# Antibody replacements against a SnoaL-like protein from Burkholderia pseudomallei

The binder, an antibody Fv, covers a patch of helices, strands and loops, rich in arginine, on a SnoaL-like domain-containing protein from Burkholderia pseudomallei. All structures and binding effects described here are computed predictions, not laboratory measurements.

Target: MSNNMQTVRESYEAFHRRDLPGVLAALAPDVRWTHPDGMSPYGLGGTKHGHDEVIAFIRHVPTHIAEMRLAPDEFIESGERIVVLGTRRVTAVNGRSATLKFVHVWRFENGRAVTFEDHFDTAEMIRLITA

Starting design: VH: EVQLVESGGGLIQPGGSLRLSCVVSGFSIELYLMSWIRQAPGKGLEWVSVINEAGITLYADSVKGRFTISRDSSQNTLYLQMNSLRAEDTAVYYCARRNTDDYAWGQGTLVTVSS VL: DIQMTQSPSPLSASVGDRVTITCQASQDIEDALNWYQQKPGKAPKLLIHDASKLQAGVPSRFSGSGSGTDFTFTISSLQPEDIATYYCQQGHDLPGTFGGGTKVEIK

Backbone model:
């Protein structure tokens, strides 16, 4: 297992145990952390720059999403990129849940992610969080 | 090291009010989804209410409009304000911290609603 | 709310018996089903999460299976210390509703 792959796997474990410092440890200080623009009306879209903006994003998530459980399935490494395919159970603040697919694209420089992208069906997510 | 300690239970007549408290230690209450779960004597567990990190609340249908969950982050304390109490609200009330896989539970406080 | 129907209740068995408890959800909850053990005067203790995943330190005689709406909890060889009430709980939606419980006694 490459050092970058180990870092990605450890980041998902940190997320599972609610370890915010562990999640941030995978990210470069100047990371570009991106979610689909379709989520921007909910404060959950666009690109965040650096750890402080990532923290602010994560602290905003509970205004719409009560819980999220990630189930990464496939890890594909190609050069400095790691692509993770999986599902997640998302519980909206109204209490309803759905299992949605995700794709994460990580790009590494010097052992830390300089970009992270979360790709998913925004129509499904918006229908869940607005129902 | 994680501890949750409930208090405020007692005997009350129907239509009365009580406020339960749960003092927690070993974690910051505002960083977790916090729940009340109750158990009537000789009966099963019933989920009552939750408050999440953003202060958003949900209630079981059986208590909506009568019970209010809240917290005080400075005192690391969870509350349940119970109004318009009914005989069927008689139960041990547990404070619980929701984690990804599990709850950390208190030992419970007994509420008895009887005339 | 998702309703959870649990059976049997109650249950008497002998030491060494295989004990089976079932739980049915009113809608598809995928694998989001937990099993708790509760002894008198104590808070519930989680044994199994996500239908089949054993908590650390829980004896291997406990197991769970199922997905969707139908779930099974099994004690492969009942021991005296397993006298307790067992509850299923769905972790799919909020509120996380519980089954009615199964009191297991040794005869």
């Amino acid at each position: 297992m490459s050092n970058n792959m180990q870092t990605v796997r450890e980041s998902y474990e940190a997320f599972h145990r609610r370890d915010l410092p562990g999640v941030l440890a995978a990210l470069a200080p100047d990371v570009r952390w991106t979610h689909p623009d379709g989520m921007s009306p909910y404060g959950l879209g666009g690109t965040k720059h650096g750890h402080d903006e990532v923290i602010a994003f994560i602290r905003h998530v509970p205004t719409h999403i009560a819980e999220m459980r990630l189930a990464p399935d496939e890890f594909i490494e190609s050069g400095e990129r790691i692509v993770v395919l999986g599902t997640r159970r998302v519980t909206a603040v109204n209490g309803r849940s759905a299992t949605l697919k995700f794709v994460h694209v990580w790009r590494f420089e010097n052992g830390r992610a300089v970009t992270f992208e979360d790709h998913f069906d925004t129509a499904e997510m918006i229908r869940l969080i607005t129902a | 090291e994680v501890q949750l300690v409930e208090s405020g239970g007692g005997l009350i007549q129907p239509g009365g009010s009580l406020r339960l408290s749960c003092v927690v230690s070993g974690f910051s209450i505002e960083l977790y989804l916090m729940s009340w779960i109750r158990q009537a004597p000789g009966k099963g567990l019933e989920w009552v209410s939750v408050i999440n990190e953003a202060g958003i609340t949900l209630y079981a249908d059986s208590v909506k409009g009568r019970f209010t969950i809240s917290r005080d982050s400075s005192q690391n304390t969870l509350y349940l304000q119970m109004n318009s109490l009914r005989a069927e609200d008689t139960a041990v009330y547990y404070c619980a911290r929701r984690n990804t896989d599990d709850y950390a539970w208190g030992q419970g406080t007994l509420v008895t609603v009887s005339s | 709310d998702i309703q959870m129907t649990q059976s049997p209740s109650p249950l008497s068995a002998s030491v060494g018996d295989r004990v089976t408890i079932t739980c049915q959800a009113s809608q598809d909850i995928e694998d989001a089903l937990n099993w708790y053990q509760q002894k008198p005067g104590k808070a519930p203790k989680l044994l199994i999460h996500d239908a089949s995943k054993l908590q650390a330190g829980v004896p291997s005689r406990f197991s769970g299976s199922g997905s969707g709406t139908d779930f099974t909890f099994t004690i492969s060889s009942l021991q005296p210390e397993d006298i307790a009430t067992y509850y299923c709980q769905q972790g799919h939606d909020l509120p996380g509703t519980f089954g009615g419980g199964t009191k297991v006694e040794i005869k």

Numbering is sequential along each chain. Binder residues carry HC (heavy chain) or LC (light chain), and unprefixed residues belong to the target. Initially, the HC loops meet His16, Arg18, Pro62, Glu67 and Arg69, while the LC loops reach Arg69 and the stretch from Arg89 to Thr99.

## Trial 1: HC L33Y, HC E53D and LC A32K

These replacements are likely a large setback for predicted binding. HC Glu53 originally forms a salt bridge with Arg18, HC Leu33 grazes Ala66 and Glu67, and LC Ala32 grazes Arg89. The model cannot place the variant reliably. Crowding by tyrosine or repulsion between lysine and Arg89 could contribute, but neither is isolated. The starting design stays.

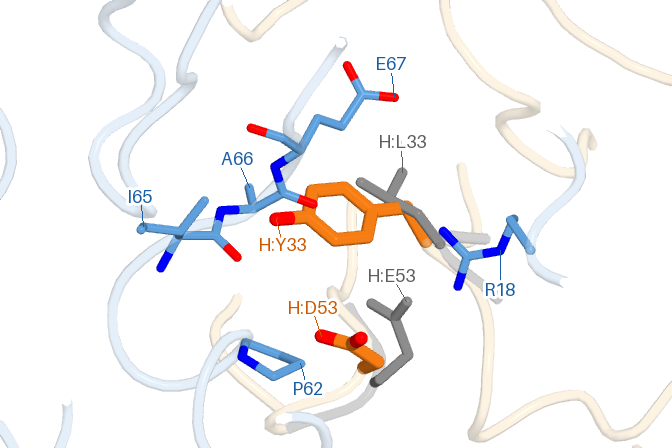
HC L33Y and E53D, laid onto the earlier pose near Arg18, Pro62 and Glu67, with old side chains gray, new ones orange and target residues blue. Each close-up shows one of several predicted models, with close polar atoms joined by dashes; some don't hold up in repeat predictions, and the text doesn't count them.

## Trial 2: HC Y32F

Think of HC Y32F as neutral for predicted binding. Phenylalanine rests against Arg18 as tyrosine does, suggesting that the hydroxyl is dispensable. The HC Leu31 backbone bond to Arg18 and the HC Asp101 bond to His16 disappear without evident cost. The replacement is not kept.

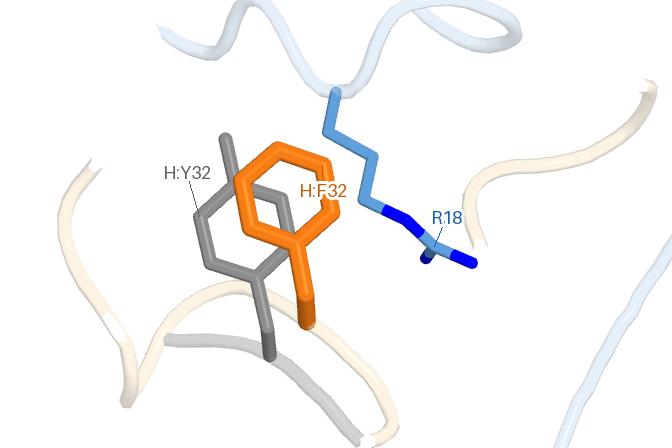
HC Y32F beside Arg18.

## Trial 3: HC E53Q, T100D and Y103D

When these replacements are introduced, the predicted complex is about as tight as before. HC Gln53 loses the Arg18 salt bridge. HC Asp100 gives up threonine's hydrogen bonds and takes over the Arg69 salt bridge from HC Asp101, but lies near the similarly charged Glu67. HC position 103 stays off the target. Gains and losses may cancel, and none of the three is retained.

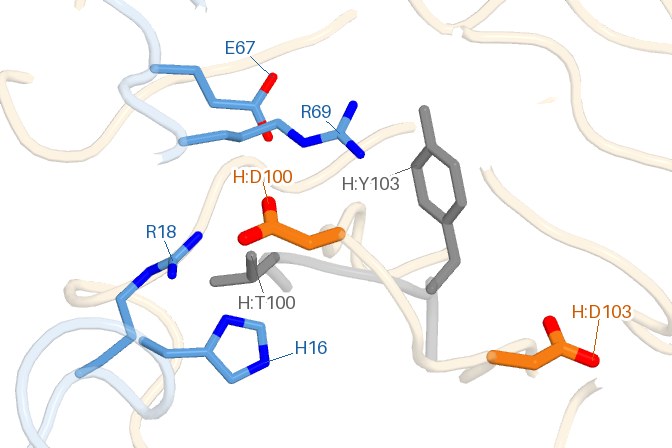
HC T100D and Y103D with His16, Glu67 and Arg69.

## Trial 4: HC Y32F, T100D and D101Y

Per the model, these replacements move binding upward. HC Phe32 stays against Arg18, and HC Asp100 hydrogen-bonds to His16 and lies against Arg69. HC Tyr101 only brushes Arg69, surrendering aspartate's bonds to it and His16, while HC Asn52 gains a bond to the Ala66 backbone. Avoiding adjacent aspartates near Glu67 may help, though no single replacement can be credited. All three carry forward.

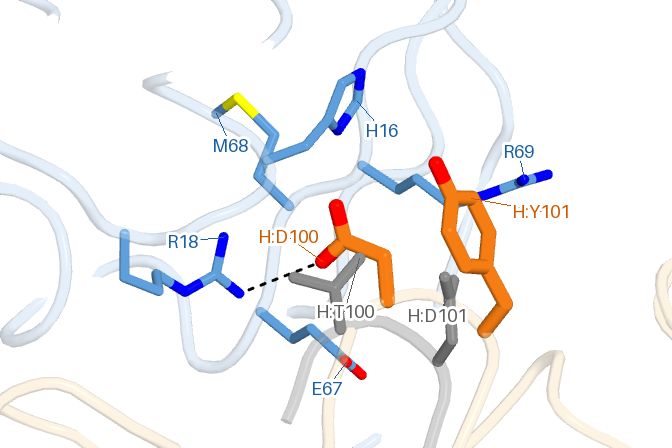
HC T100D and D101Y near His16, Glu67 and Arg69.

## Trial 5: HC Y103D

HC Y103D leaves the antibody a stronger predicted binder. Neither side chain at this CDR-H3 position engages the target consistently, and HC Asp100 loses its His16 bond, so the contacts do not explain the gain. An effect on loop shape or overall charge is possible. The replacement joins the best design so far.

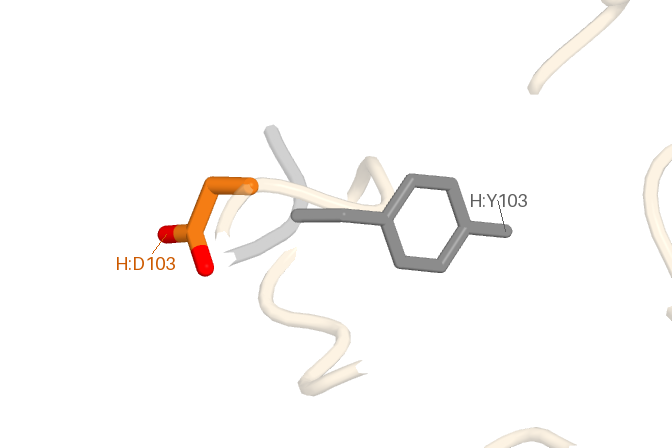
HC Y103D, with no target residue close enough to draw.

## Trial 6: HC E53P, HC G55L and LC H92F

This combination is likely a wash for predicted binding. HC Pro53 still meets Pro62 but cannot pair with Arg18, and HC Leu55 stays clear of the target. LC Phe92 keeps the backbone bond to Ser97 and adds contact with Arg89. The Arg18 salt bridge again appears expendable, unless its loss is offset. The set is dropped.

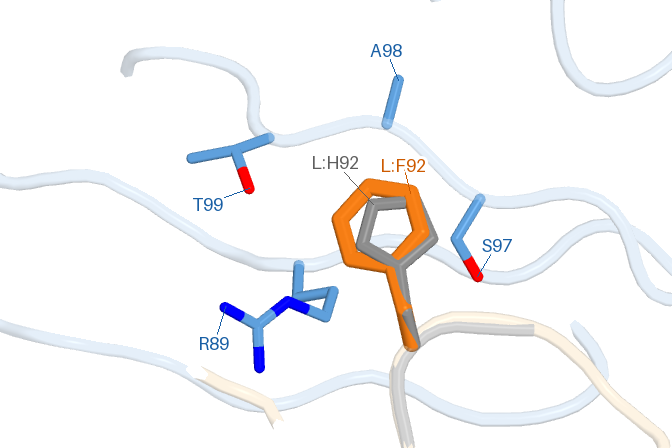
LC H92F near Arg89, Ser97 and Thr99.

## Trial 7: HC E53P, HC G55L and LC L94F

Think of this set as leaving predicted binding level. The HC replacements again lose the Arg18 salt bridge and add no contact. In CDR-L3, LC Phe94 preserves leucine's Thr91 contact and Gly95 backbone bond, and also lies against Gly95. The larger ring seems to fit, but the best design so far is unchanged.

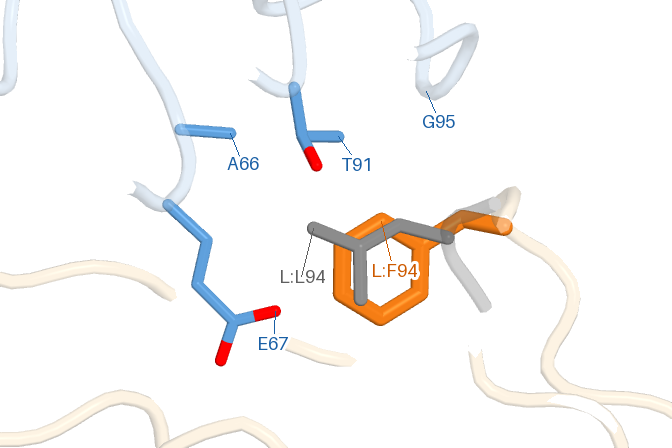
LC L94F near Thr91 and Gly95.

## Trial 8: LC H92F

When LC H92F is introduced alone, the modelled complex is essentially no tighter or weaker. The ring again adds contact with Arg89. The bond to Ser97 uses the binder's backbone, which may explain why either side chain serves. LC His92 stays.

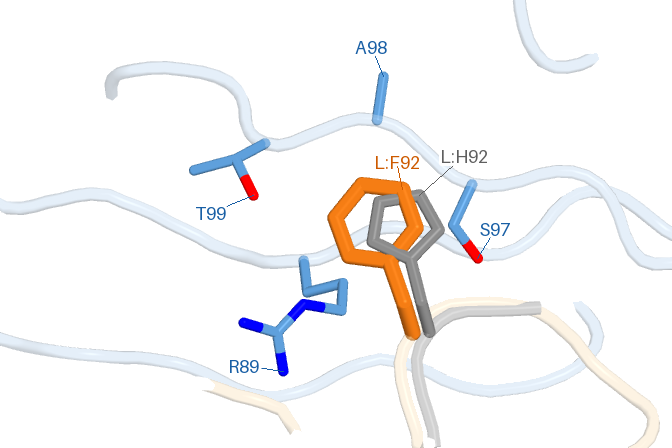
LC H92F with Arg89 and Ser97.

## Trial 9: LC L94N

Per the model, binding after LC L94N moves sharply downward. Asparagine keeps the Gly95 backbone bond and touches that residue, but loses Thr91. Across the interface, HC Asn52 loses its Ala66 bond. This site apparently needs a larger, less polar side chain reaching Thr91, and backbone bonding alone seems insufficient. The replacement is rejected.

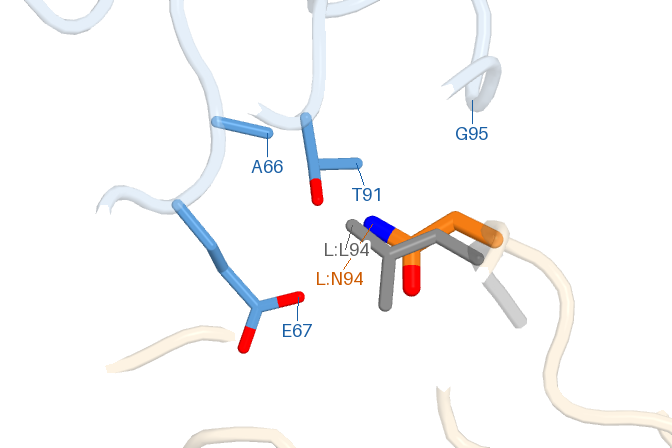
LC L94N near Thr91 and Gly95.

## Trial 10: LC S52D

LC S52D leaves the antibody an equally good binder in the prediction. This CDR-L2 position makes no lasting target contact with either side chain, so the added charge presumably lacks a partner. It is not adopted.

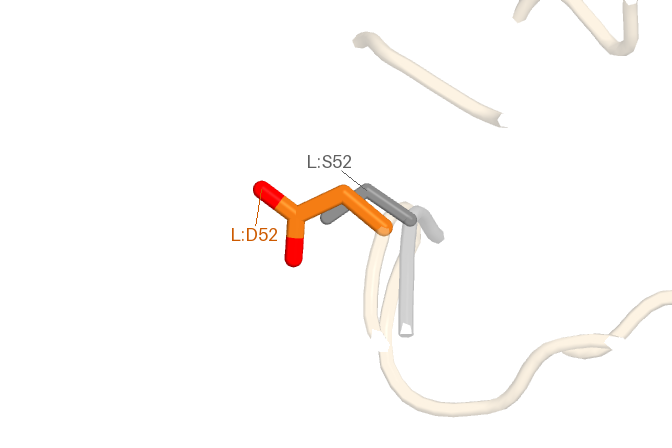
LC S52D, with no target residue close enough to draw.

## Trial 11: LC K53S, L94F and G96S

These replacements are likely an improvement in predicted binding. LC Phe94 extends from Thr91 to Glu67 and Gly95, and adds a backbone bond to Arg96. LC positions 53 and 96 remain off the target, while new hydrogen bonds link HC Asn52 to the Ile65 backbone, HC Tyr101 to His16 and LC His92 to Ser97.

The set containing LC L94F in trial 7 is neutral, so the ring cannot take sole credit. Removing a lysine opposite a positive surface, or reshaping CDR-L3, may contribute. All three enter the best design so far.

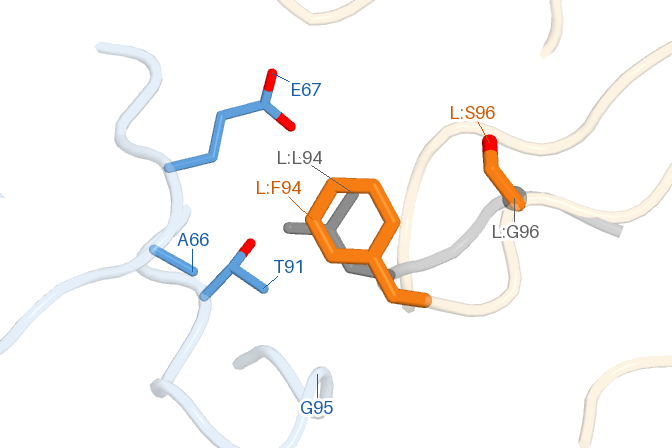
LC L94F and G96S near Glu67, Thr91 and Gly95.

## Trial 12: HC L33N, HC E53D and LC G91Y

Think of this combination as a downgrade to predicted binding. HC Asn33 exchanges leucine's packing against Glu67 for a hydrogen bond, HC Asp53 keeps the Arg18 salt bridge, and LC Tyr91 only skims Arg69 and Arg89. HC contacts with Ile65, Asn94 and Glu67 are lost elsewhere, suggesting a shifted fit that the new bond cannot offset. The set is discarded.

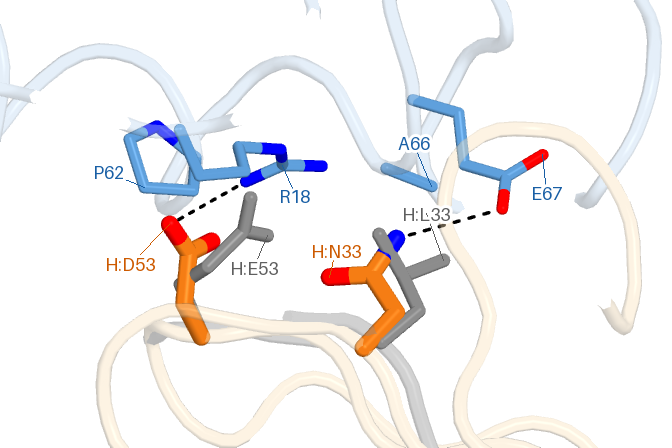
HC E53D and L33N near Arg18, Pro62 and Glu67.

## Trial 13: HC N52F, HC L58A and LC A32D

When these replacements are introduced, the predicted complex is much weaker, with no dependable binding arrangement. HC Asn52 normally bonds to the backbone of Pro62, Ile65 and Ala66, which a phenyl ring cannot do. Alanine shortens HC Leu58, the partner of Asn94, and LC A32D adds charge where alanine grazes Arg89. Losing the asparagine is a plausible but unproven cause. None is kept.

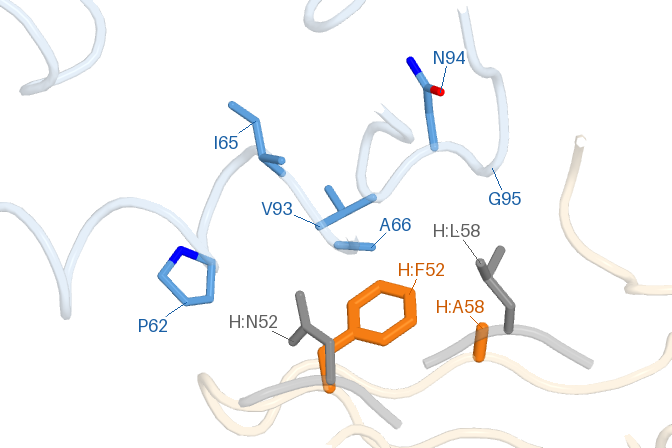
HC N52F and L58A near Pro62, Ile65, Ala66 and Asn94.

## Trial 14: LC E30Y, D50Y and G91Q

Per the model, these replacements move binding downward from the best design so far. The tyrosines substitute simple packing for the LC Glu30 hydrogen bond to Thr99 and the LC Asp50 salt bridge to Arg69. LC Gln91 gains a backbone bond to Arg89, which now pairs with HC Asp100 but also approaches the positive HC Arg98. Removing acids opposite arginines may be costly, as may enlarging LC Gly91. The set is rejected.

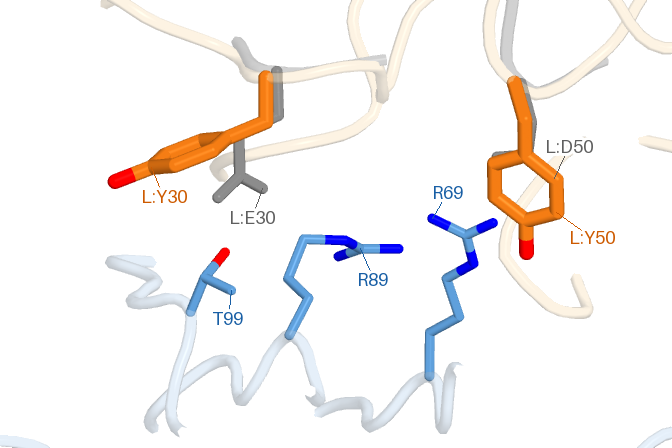
LC D50Y and E30Y near Arg69, Arg89 and Thr99.

## Trial 15: LC D31Q

LC D31Q leaves predicted binding about equally strong. Aspartate forms salt bridges with Arg69 and Arg89, whereas glutamine holds no contact. The contacts do not explain this tolerance, though neighboring acids may compensate. LC Asp31 stays.

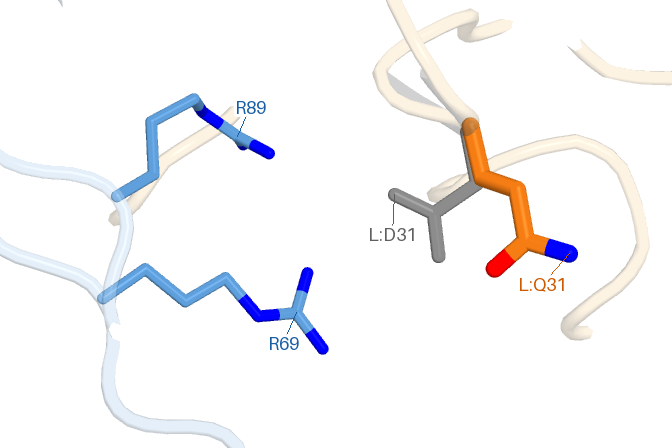
LC D31Q near Arg69 and Arg89.

## Trial 16: HC L31A, HC L58Y and LC F94Y

This set is likely a wash in predicted affinity. HC Ala31, like leucine, only grazes Arg18, and HC Tyr58 extends from Asn94 to Gly95. LC Tyr94 keeps Thr91 and Gly95 and hydrogen-bonds to Glu67, but loses the Arg96 backbone bond. Either aromatic ring appears to suit this site. Nothing carries forward.

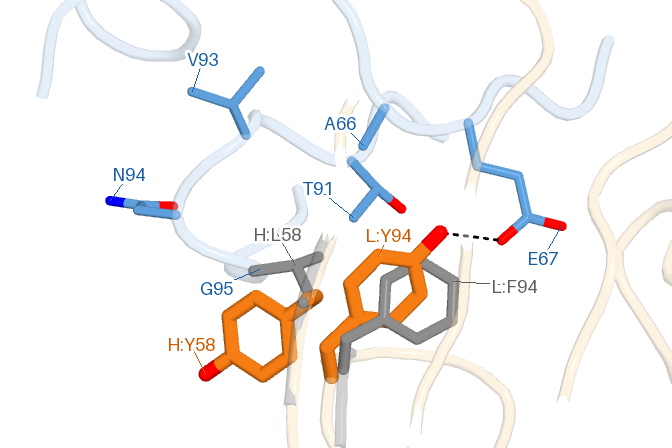
LC F94Y and HC L58Y near Glu67, Thr91, Asn94 and Gly95.

## Trial 17: HC L31F, HC F32L and LC E30D

Think of these replacements as neutral for modelled binding. HC Phe31 brushes Arg18 and Arg59, HC Leu32 loosens the contact with Arg18, and LC Asp30 preserves the Thr99 hydrogen bond. A new salt bridge from HC Glu30 to Arg59 may offset the looser packing. The best design so far stands.

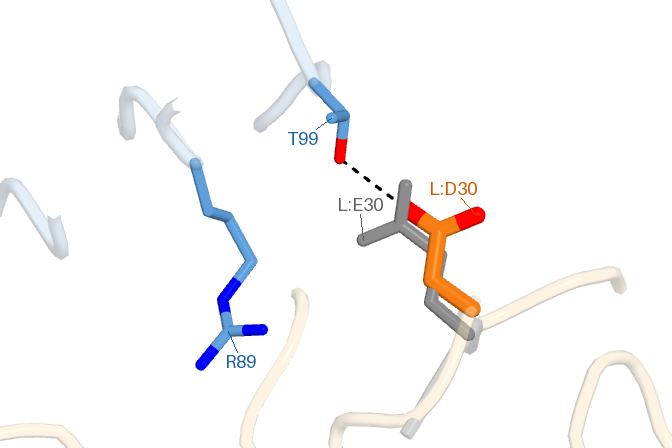
LC E30D near Arg89 and Thr99.

## The final design and the target's preferences

The best design overall comes from trial 11 and carries HC Y32F, T100D, D101Y and Y103D with LC K53S, L94F and G96S. It is predicted to bind far better than the start, with a confidently modelled interface.

Final design: VH: EVQLVESGGGLIQPGGSLRLSCVVSGFSIELFLMSWIRQAPGKGLEWVSVINEAGITLYADSVKGRFTISRDSSQNTLYLQMNSLRAEDTAVYYCARRNDYDDAWGQGTLVTVSS VL: DIQMTQSPSPLSASVGDRVTITCQASQDIEDALNWYQQKPGKAPKLLIHDASSLQAGVPSRFSGSGSGTDFTFTISSLQPEDIATYYCQQGHDFPSTFGGGTKVEIK

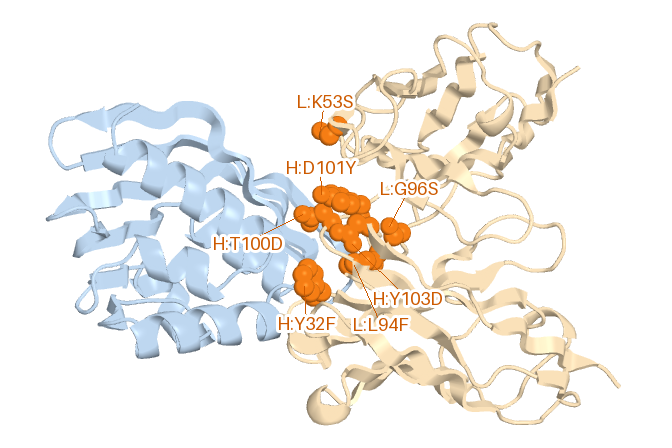
The final complex, with the target pale blue, the binder pale orange and side chains that differ from the start as orange spheres.

The predictions favor a large hydrophobic or aromatic side chain at LC 94, against Thr91 and backbone-bonded to Gly95. They also favor retaining HC Asn52 as a hydrogen-bonding partner for the backbone from Pro62 to Ala66, HC Leu33 against Glu67, and leucine or tyrosine at HC 58 against Asn94, although these positions are only varied in combination. HC Arg98, never varied, pairs with Glu67.

Around Arg69, Arg89 and Thr99, the predictions favor keeping acids at LC 30 and 50, while the one at LC 31 is individually dispensable. In CDR-H3, they favor HC Asp100 and Tyr101, introduced together with HC Phe32, and HC Asp103 despite its lack of contact. HC 31, 32 and 53 and LC 92 appear tolerant.

The clearest thing to avoid is a small polar residue such as asparagine at LC 94. Enlarging LC Gly91, charging LC Ala32 and replacing HC Leu33 or Asn52 also warrant caution, since each appears only in combinations predicted to bind less well.